Student: The target is the bacterial Death on curing protein. What is its binding site like?

Tutor: It is mostly helical, with a hydrophobic patch bordered by charged residues. All structures and outcomes here are computed rather than measured, so real binding may differ.

Student: The target sequence is: MKHLSKEQMMYLHSMAVKKTGGLDGIRDEGLLDSALNSPFQSFAGEELYPSIQAKAARLGFSIIKNHPFLDGNKRIGMLAMMVFLEINGIQLECSDEDIVDIGLGIASGKYEDDYIIDWIISCSNNS

The starting 64-residue minibinder is: SLLERAEKFLAEVRADGKPPSPWEDFFVDALENFVEILKIAGGDPDLAEVFEIAFRIIKRRLNQ

The predicted pose of the binder on its target:
């Protein structure tokens, strides 16, 4: 399974903010490291997020909730989720409004991991 | 090269006119930023796959 490095994440973040009026840069590097590592965490010898979809959901959730960048955390959280899915062979087929709603819902506390996982599944296996 | 493909697509997007939604404005801005990032880092093999994927996502969103 492929994952995103910190260097890759920093370049994706720069895409997300440079012309959208956001600040480029890391607010808390430890929180960025935590967000990048959280999809691969284990407990009692078992992965907490075993599927590609669960890992993608956790990645986007952790970036938005940890707020590791100065700006653009919702945008990079959703972009990173999409990139992680696609490097692992899954394309999201959803509206742009869905992406905005998920990002806002994570930030406000409306959506947690289980909801986001179900949303990814519904958007990636539908015809 | 990926830089040349991204530059060509950006030119096509600019010629096509205004995007219809704020999220499409995000992807136009991301494409512009991506072209500039490719000038700096486009030759790095460690970034090549992620950059190709990012471009594919941008294209898909702007073509729909």
């Amino acid at each position: 399974m492929k994952h995103l490095s910190k260097e890759q994440m920093m370049y994706l973040h720069s895409m997300a903010v440079k012309k959208t009026g956001g600040l480029d840069g890391i607010r808390d590097e430890g929180l960025l490291d935590s967000a990048l590592n959280s999809p691969f965490q284990s407990f009692a010898g078992e992965e907490l997020y075993p599927s590609i979809q669960a890992k993608a959901a956790r990645l986007g959730f952790s970036i938005i909730k940890n707020h590791p960048f100065l700006d653009g955390n919702k945008r990079i959280g959703m972009l990173a989720m999409m990139v992680f899915l696609e490097i692992n062979g899954i394309q999201l087929e959803c509206s742009d409004e869905d992406i905005v709603d998920i990002g806002l819902g994570i930030a406000s506390g409306k959506y947690e991991d289980d909801y986001i996982i179900d949303w990814i599944i519904s958007c990636s296996n539908n015809s | 090269s990926l830089l040349e493909r991204a530059e060509k697509f950006l030119a096509e997007v600019r010629a096509d006119g205004k995007p219809p939604s704020p999220w499409e404005d995000f992807f136009v801005d991301a494409l512009e930023n991506f072209v500039e990032i490719l000038k700096i880092a486009g030759g790095d093999p460690d970034l090549a796959e992620v950059f190709e994927i990012a471009f594919r996502i941008i294209k898909r969103r702007l073509n729909q």

Binder Glu49 forms a salt bridge with target Lys2. Is binding with Glu49Asp increased, decreased or unchanged?

Tutor: Greatly decreased, in the prediction, and no reliable pose emerges. The shorter side chain might reach Lys2 less easily, but that hardly explains so large a drop.

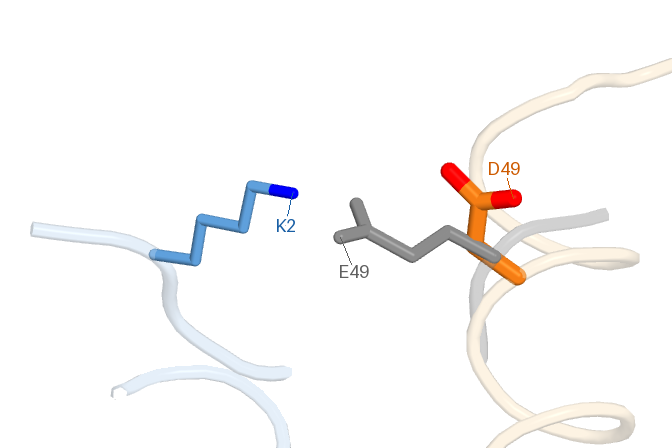
Glu49Asp beside target Lys2, with the old side chain gray, the new one orange and target residues blue. These views use one predicted model apiece and draw its polar contacts as dashes; only those that persist from model to model count as bonds in the text.

Student: Consider Phe26Tyr with Ile57Arg. Phe26 touches target Ala16 and Arg75, and Ile57 touches target Met82, Val83 and Glu86. Does the pair raise, lower or preserve binding?

Tutor: It sharply lowers predicted binding, leaving the pose uncertain. Burying a charge at 57 is a plausible cause, though either substitution could contribute.

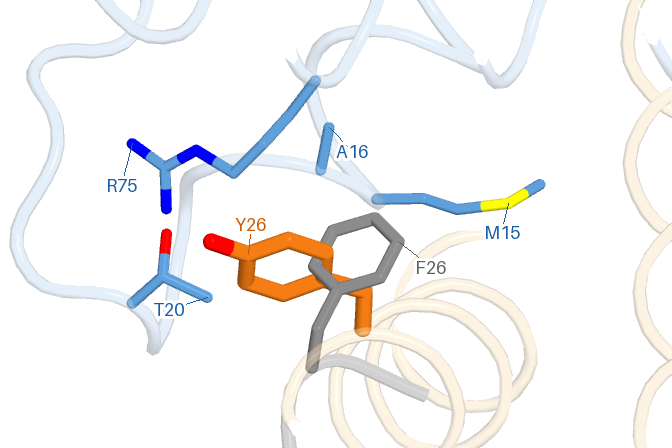
Phe26Tyr, overlaid on the earlier pose, near target Ala16 and Arg75.

Student: Give me a call on Ile57Lys alone, at that same patch: keep, cut or indifferent?

Tutor: Cut; modelled binding is far worse, with no dependable placement. Target Met82 and Val83 probably need a hydrophobic partner.

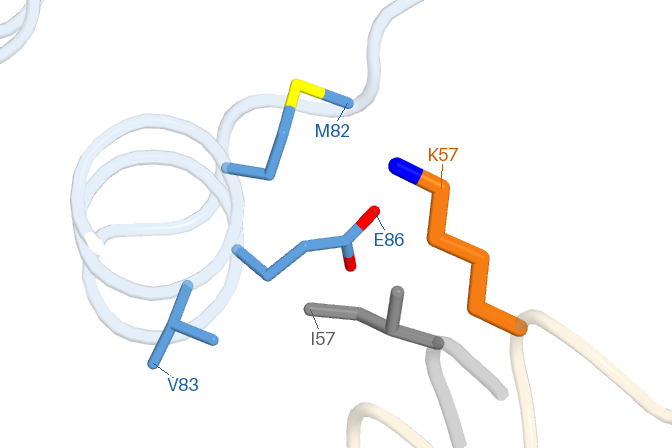
Ile57Lys with target Met82, Val83 and Glu86.

Student: Binder Arg60 pairs with target Glu86 and rests against Gln91. Would Arg60Val hold on more firmly?

Tutor: No, it is predicted to hold far less firmly, and its pose is unresolved. Valine presumably lacks the reach and charge to engage Glu86.

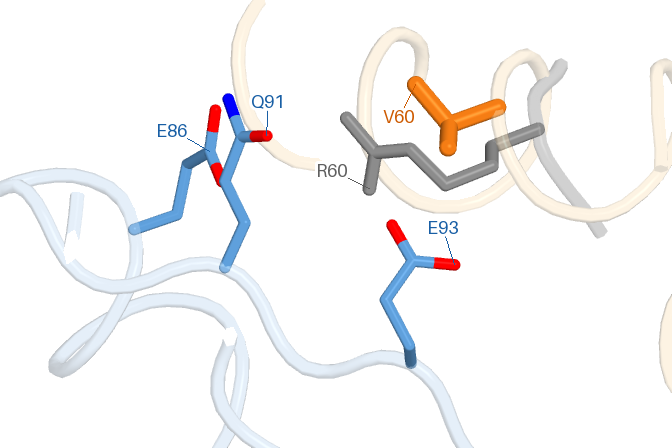
Arg60Val with target Glu86, Gln91 and Glu93.

Student: Binder Arg61 hydrogen-bonds to the backbone of target Cys94 and forms a salt bridge with Asp96. True or false: Arg61Gln costs some binding.

Tutor: False; it gains predicted binding and becomes the running best. Glutamine keeps the backbone bond and lies against target Met82 and Ile99, while binder Phe27 also reaches Ile99. A neutral side chain may suit this partly hydrophobic spot better.

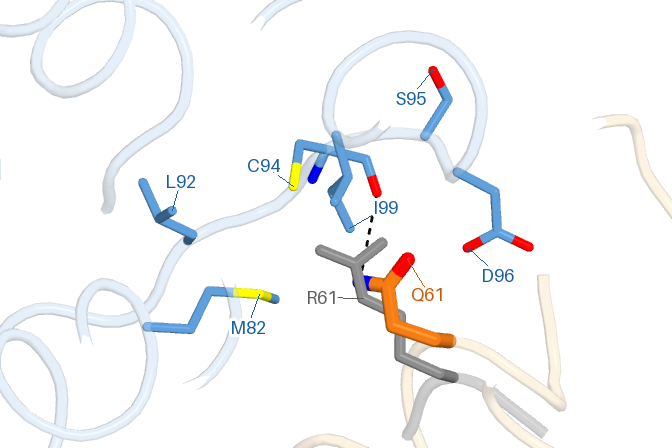
Arg61Gln with target Met82, Cys94, Asp96 and Ile99.

Student: What would you expect from Glu49Arg, replacing the partner of target Lys2?

Tutor: Expect much weaker binding. Arginine puts a positive charge near Lys2, and binder Leu47 loses contact with target Glu7. Repulsion may contribute in this design.

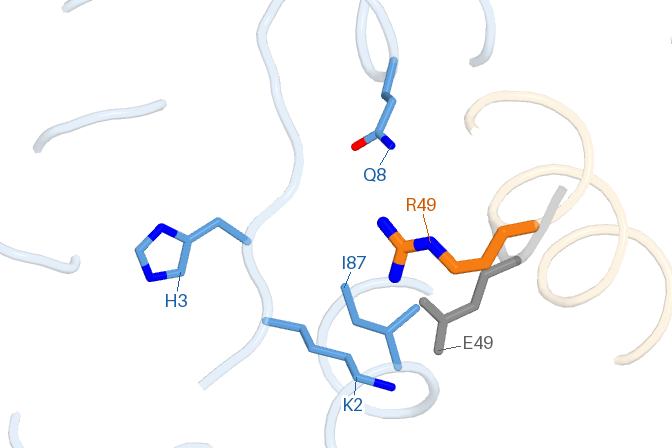
Glu49Arg with target Lys2, Gln8 and Ile87.

Student: Binder Phe34 sits against target Met15, and Glu36 grazes target Lys19. How would you classify binding with Phe34Tyr plus Glu36Asp?

Tutor: Heavily decreased in the model, with no trustworthy pose. A hydroxyl beside Met15 may be unwelcome, but the two effects cannot be separated.

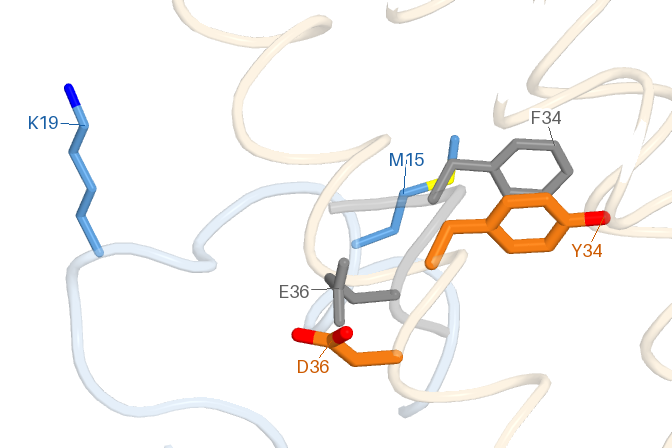
Phe34Tyr and Glu36Asp with target Met15 and Lys19.

Student: Consider Leu47Gly, where leucine contacts target Glu7, Gln8 and Tyr11. Does it raise, lower or preserve binding?

Tutor: It lowers computed binding steeply, and the binder cannot be placed reliably. Glycine removes the side chain and may also loosen the binder's third helix.

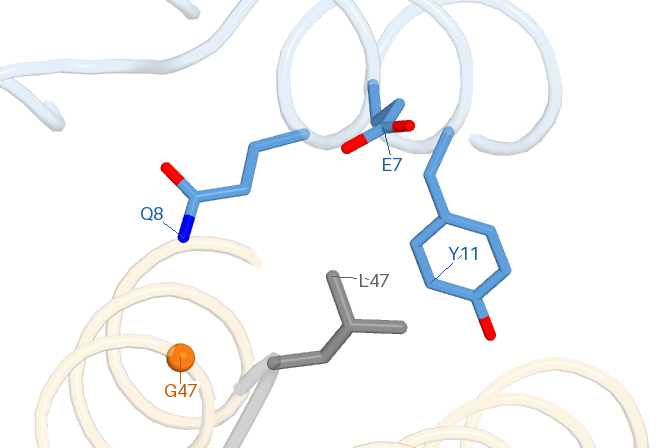
Leu47Gly with target Glu7, Gln8 and Tyr11.

Student: Binder Arg56 makes a salt bridge with target Glu86. Your call on Arg56Pro?

Tutor: Cut; predicted binding is much worse and the pose unclear. Proline gives up the charge and probably disrupts the helix.

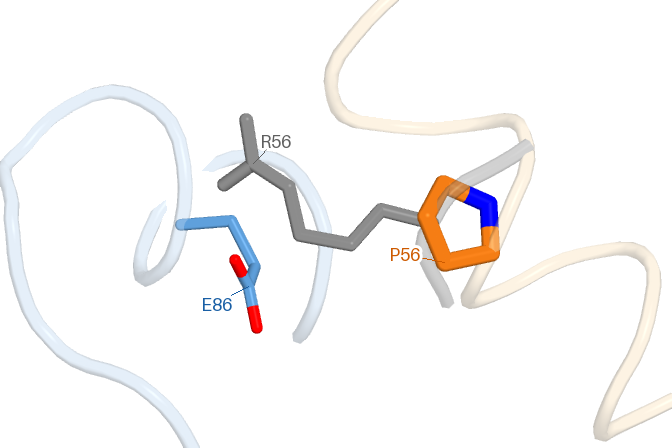
Arg56Pro with target Glu86.

Student: Binder Glu24 has no steady target contact, while Ile53 touches target Val83, Glu86 and Ile87. Would Glu24Arg with Ile53Ala hold more firmly?

Tutor: Yes, according to the prediction, and both join the running best. Arg24 brushes target Asp96, and Ala53 retains only Glu86. Binder Asn33, Glu49 and Arg56 gain packing against target Lys18, Ile87 and Glu86 respectively, though Asn33 loses a hydrogen bond to the target's Val17 backbone. Closer seating or better charge matching may help; neither substitution can take sole credit.

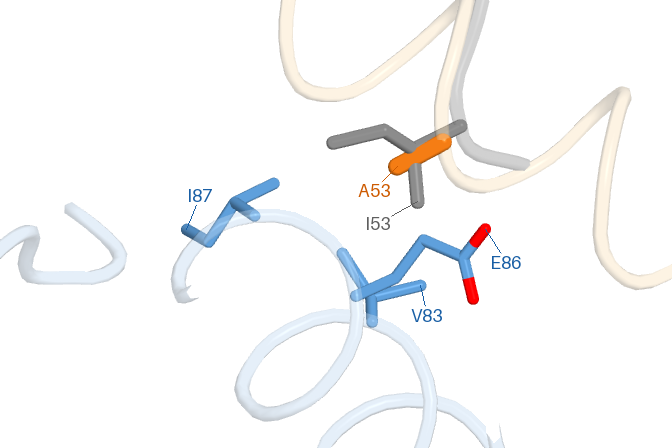
Ile53Ala with target Val83, Glu86 and Ile87.

Student: Binder Phe26 meets target Ala16 and Arg75; Asn33 touches target Met15 and Lys18 and bonds to the Met15 backbone. True or false: Phe26Glu with Asn33Met costs binding.

Tutor: False; modelled binding is retained, and the running best stands. Glu26 pairs with Arg75, Met33 lies along target Met15, Lys18 and Lys19, and binder Trp23 hydrogen-bonds to target Glu97. These gains may offset the lost ring and backbone bond.

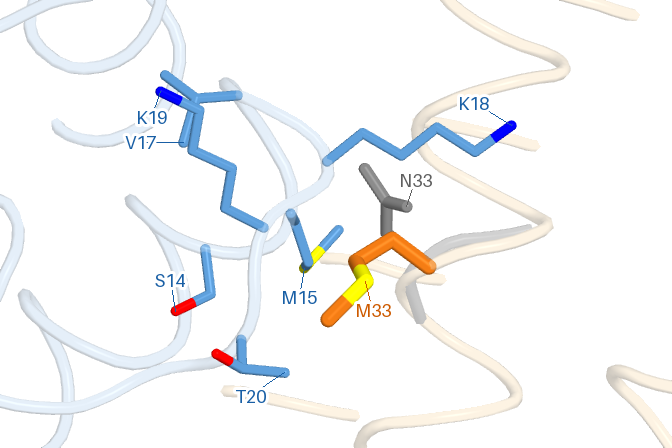
Asn33Met with target Met15, Lys18 and Lys19.

Student: What would you expect from Ile57Lys with Arg60Phe? The isoleucine covers target Met82 and Val83, and both old residues contact Glu86.

Tutor: Expect far weaker binding, without a credible pose. That fits the earlier losses at both positions, probably through forfeited hydrophobic packing and charge pairing.

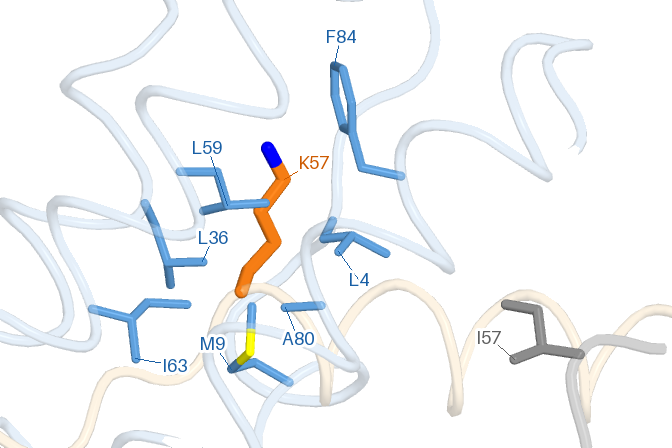
Ile57Lys, overlaid on the earlier pose, with target residues including Leu4, Met9 and Phe84.

Student: Binder Trp23 leans on target Asp96 and Val100. Classify binding after Trp23Gly.

Tutor: Increased, in the prediction, making this the running best. Glycine only skims those residues, but binder Phe27 now reaches target Met82 and binder Asp29 pairs with target Arg75, while Glu49 leaves target Ile87. Removing the bulky ring may let the second helix settle better.

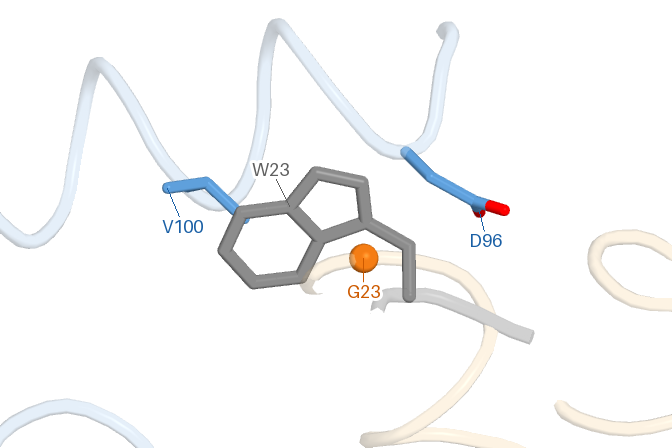
Trp23Gly with target Asp96 and Val100.

Student: Consider Glu49Asp in this design, where glutamate still pairs with target Lys2. Is binding raised, lowered or preserved?

Tutor: Predicted binding is preserved, so Glu49 stays. Aspartate keeps the salt bridge. Perhaps the improved interface elsewhere now makes the shortening tolerable.

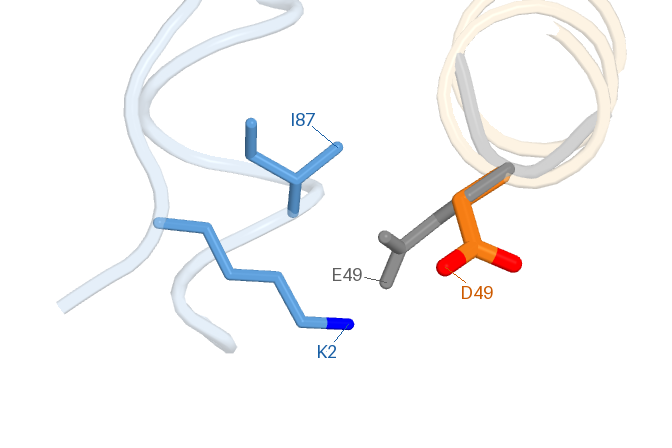
Glu49Asp with target Lys2 and Ile87.

Student: Binder Phe34 touches target Met15, and Glu52 has no consistent partner. Keep, cut or indifferent on Phe34Leu with Glu52Ala?

Tutor: Indifferent; computed binding is flat, and neither carries forward. Leucine still meets Met15, suggesting that a ring is unnecessary, and Ala52 remains unengaged. Binder Glu49 regains target Ile87, while binder Asp46 approaches the like-charged target Glu7.

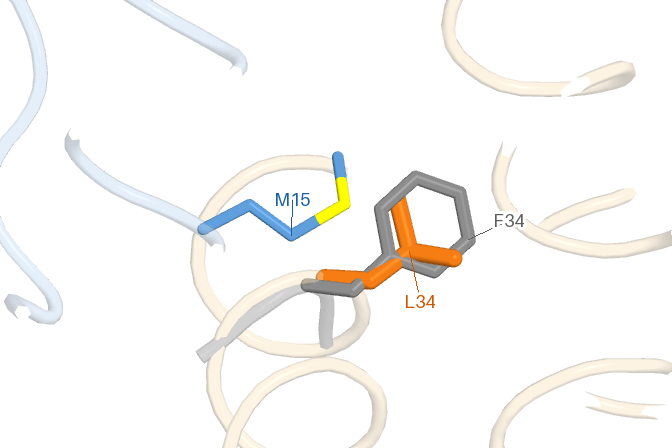
Phe34Leu with target Met15.

Student: Binder Val50 nestles against target Gln8 and Leu12. Would Val50Asn grip more firmly?

Tutor: No, less firmly in the model. Asparagine touches and hydrogen-bonds to Gln8 but loses Leu12, so the hydrophobic contact seems to be worth more.

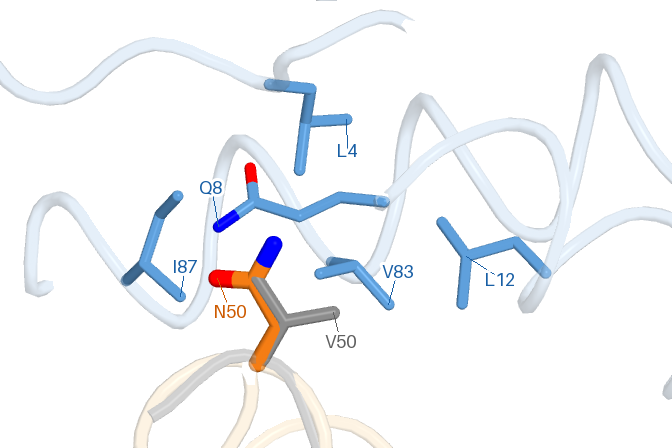
Val50Asn with target Leu4, Gln8 and Leu12.

Student: This step combines Gly23Lys and Asn33Glu. Glycine grazes target Asp96 and Val100; asparagine touches target Lys18 and bonds to the Met15 backbone. True or false: binding suffers.

Tutor: True, predicted binding is lost. Lys23 bonds to the target backbone at Cys94 and Asp96, and Glu33 bonds to it at Lys19 instead of Met15. Despite other new contacts, binder Phe27 loses target Asp96, and Gln61 loses target Met82 and Asp96. That disturbance may outweigh the gains, but neither substitution is isolated.

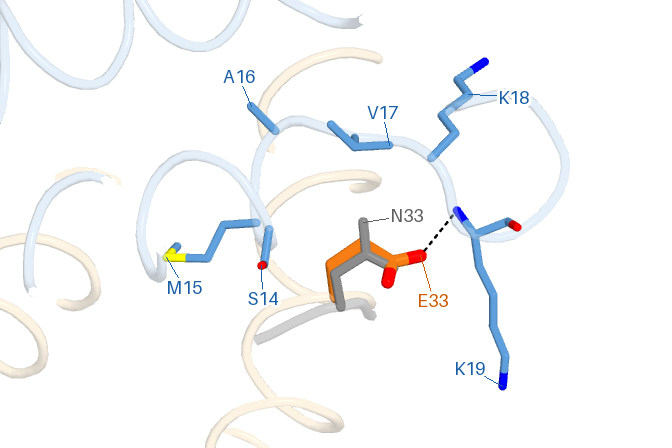
Asn33Glu with target Met15, Lys18 and Lys19.

Student: What would you expect from Glu49Arg now, again replacing the salt bridge to target Lys2?

Tutor: Expect roughly unchanged binding, so the running best stands. Arginine sits near the like charge but also packs against Lys2 and target Ile87, which may compensate here.

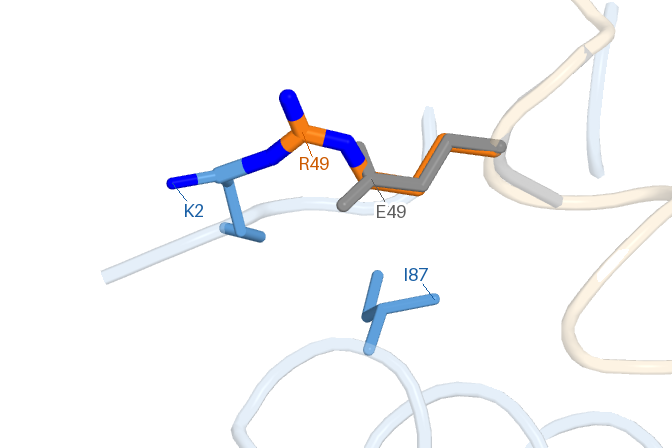
Glu49Arg with target Lys2 and Ile87.

Student: Classify the effect of Leu47Asn, where leucine lies against target Glu7, Gln8 and Tyr11.

Tutor: Predicted binding is about unchanged, and Leu47 stays. Asparagine trades that packing for a hydrogen bond to Gln8, and binder Val50 gains target Leu4. Unlike glycine in the earlier design, it seems to offer a fair exchange.

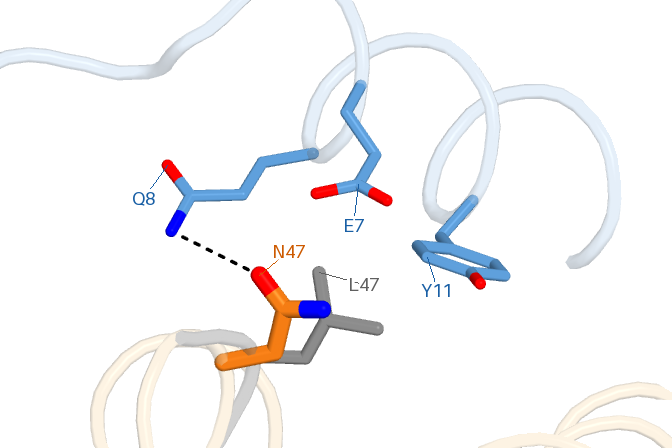
Leu47Asn with target Glu7, Gln8 and Tyr11.

Student: Which design is best overall?

Tutor: The one carrying Trp23Gly, Glu24Arg, Ile53Ala and Arg61Gln, which is predicted to bind far better than the start, with a confidently modelled interface.

Its sequence is: SLLERAEKFLAEVRADGKPPSPGRDFFVDALENFVEILKIAGGDPDLAEVFEAAFRIIKRQLNQ

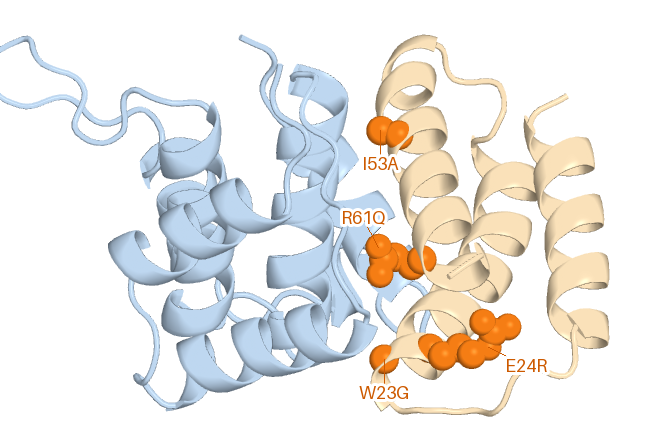
The final complex, with the target pale blue, the binder pale orange and side chains that differ from the start as orange spheres.

Student: What does this target want from a binder?

Tutor: The predictions favor a hydrophobic center: binder Ile57 on target Met82 and Val83, Val50 on target Leu12, and phenylalanine or leucine at 34 on target Met15, supported by binder Phe27 and Ile37. Around it, they favor arginines at 56 and 60 facing target Glu86, Asp29 facing target Arg75, and glutamine at 61 bonding to the target's Cys94 backbone. Glycine suits position 23, and alanine suits 53, at least alongside Arg24.

Once the rest fits well, binder position 49 tolerates either charge and 47 accepts asparagine. The predictions argue against a positive charge at 57, a polar residue at 50, removing the arginine at 60, and helix breakers such as glycine at 47 or proline at 56.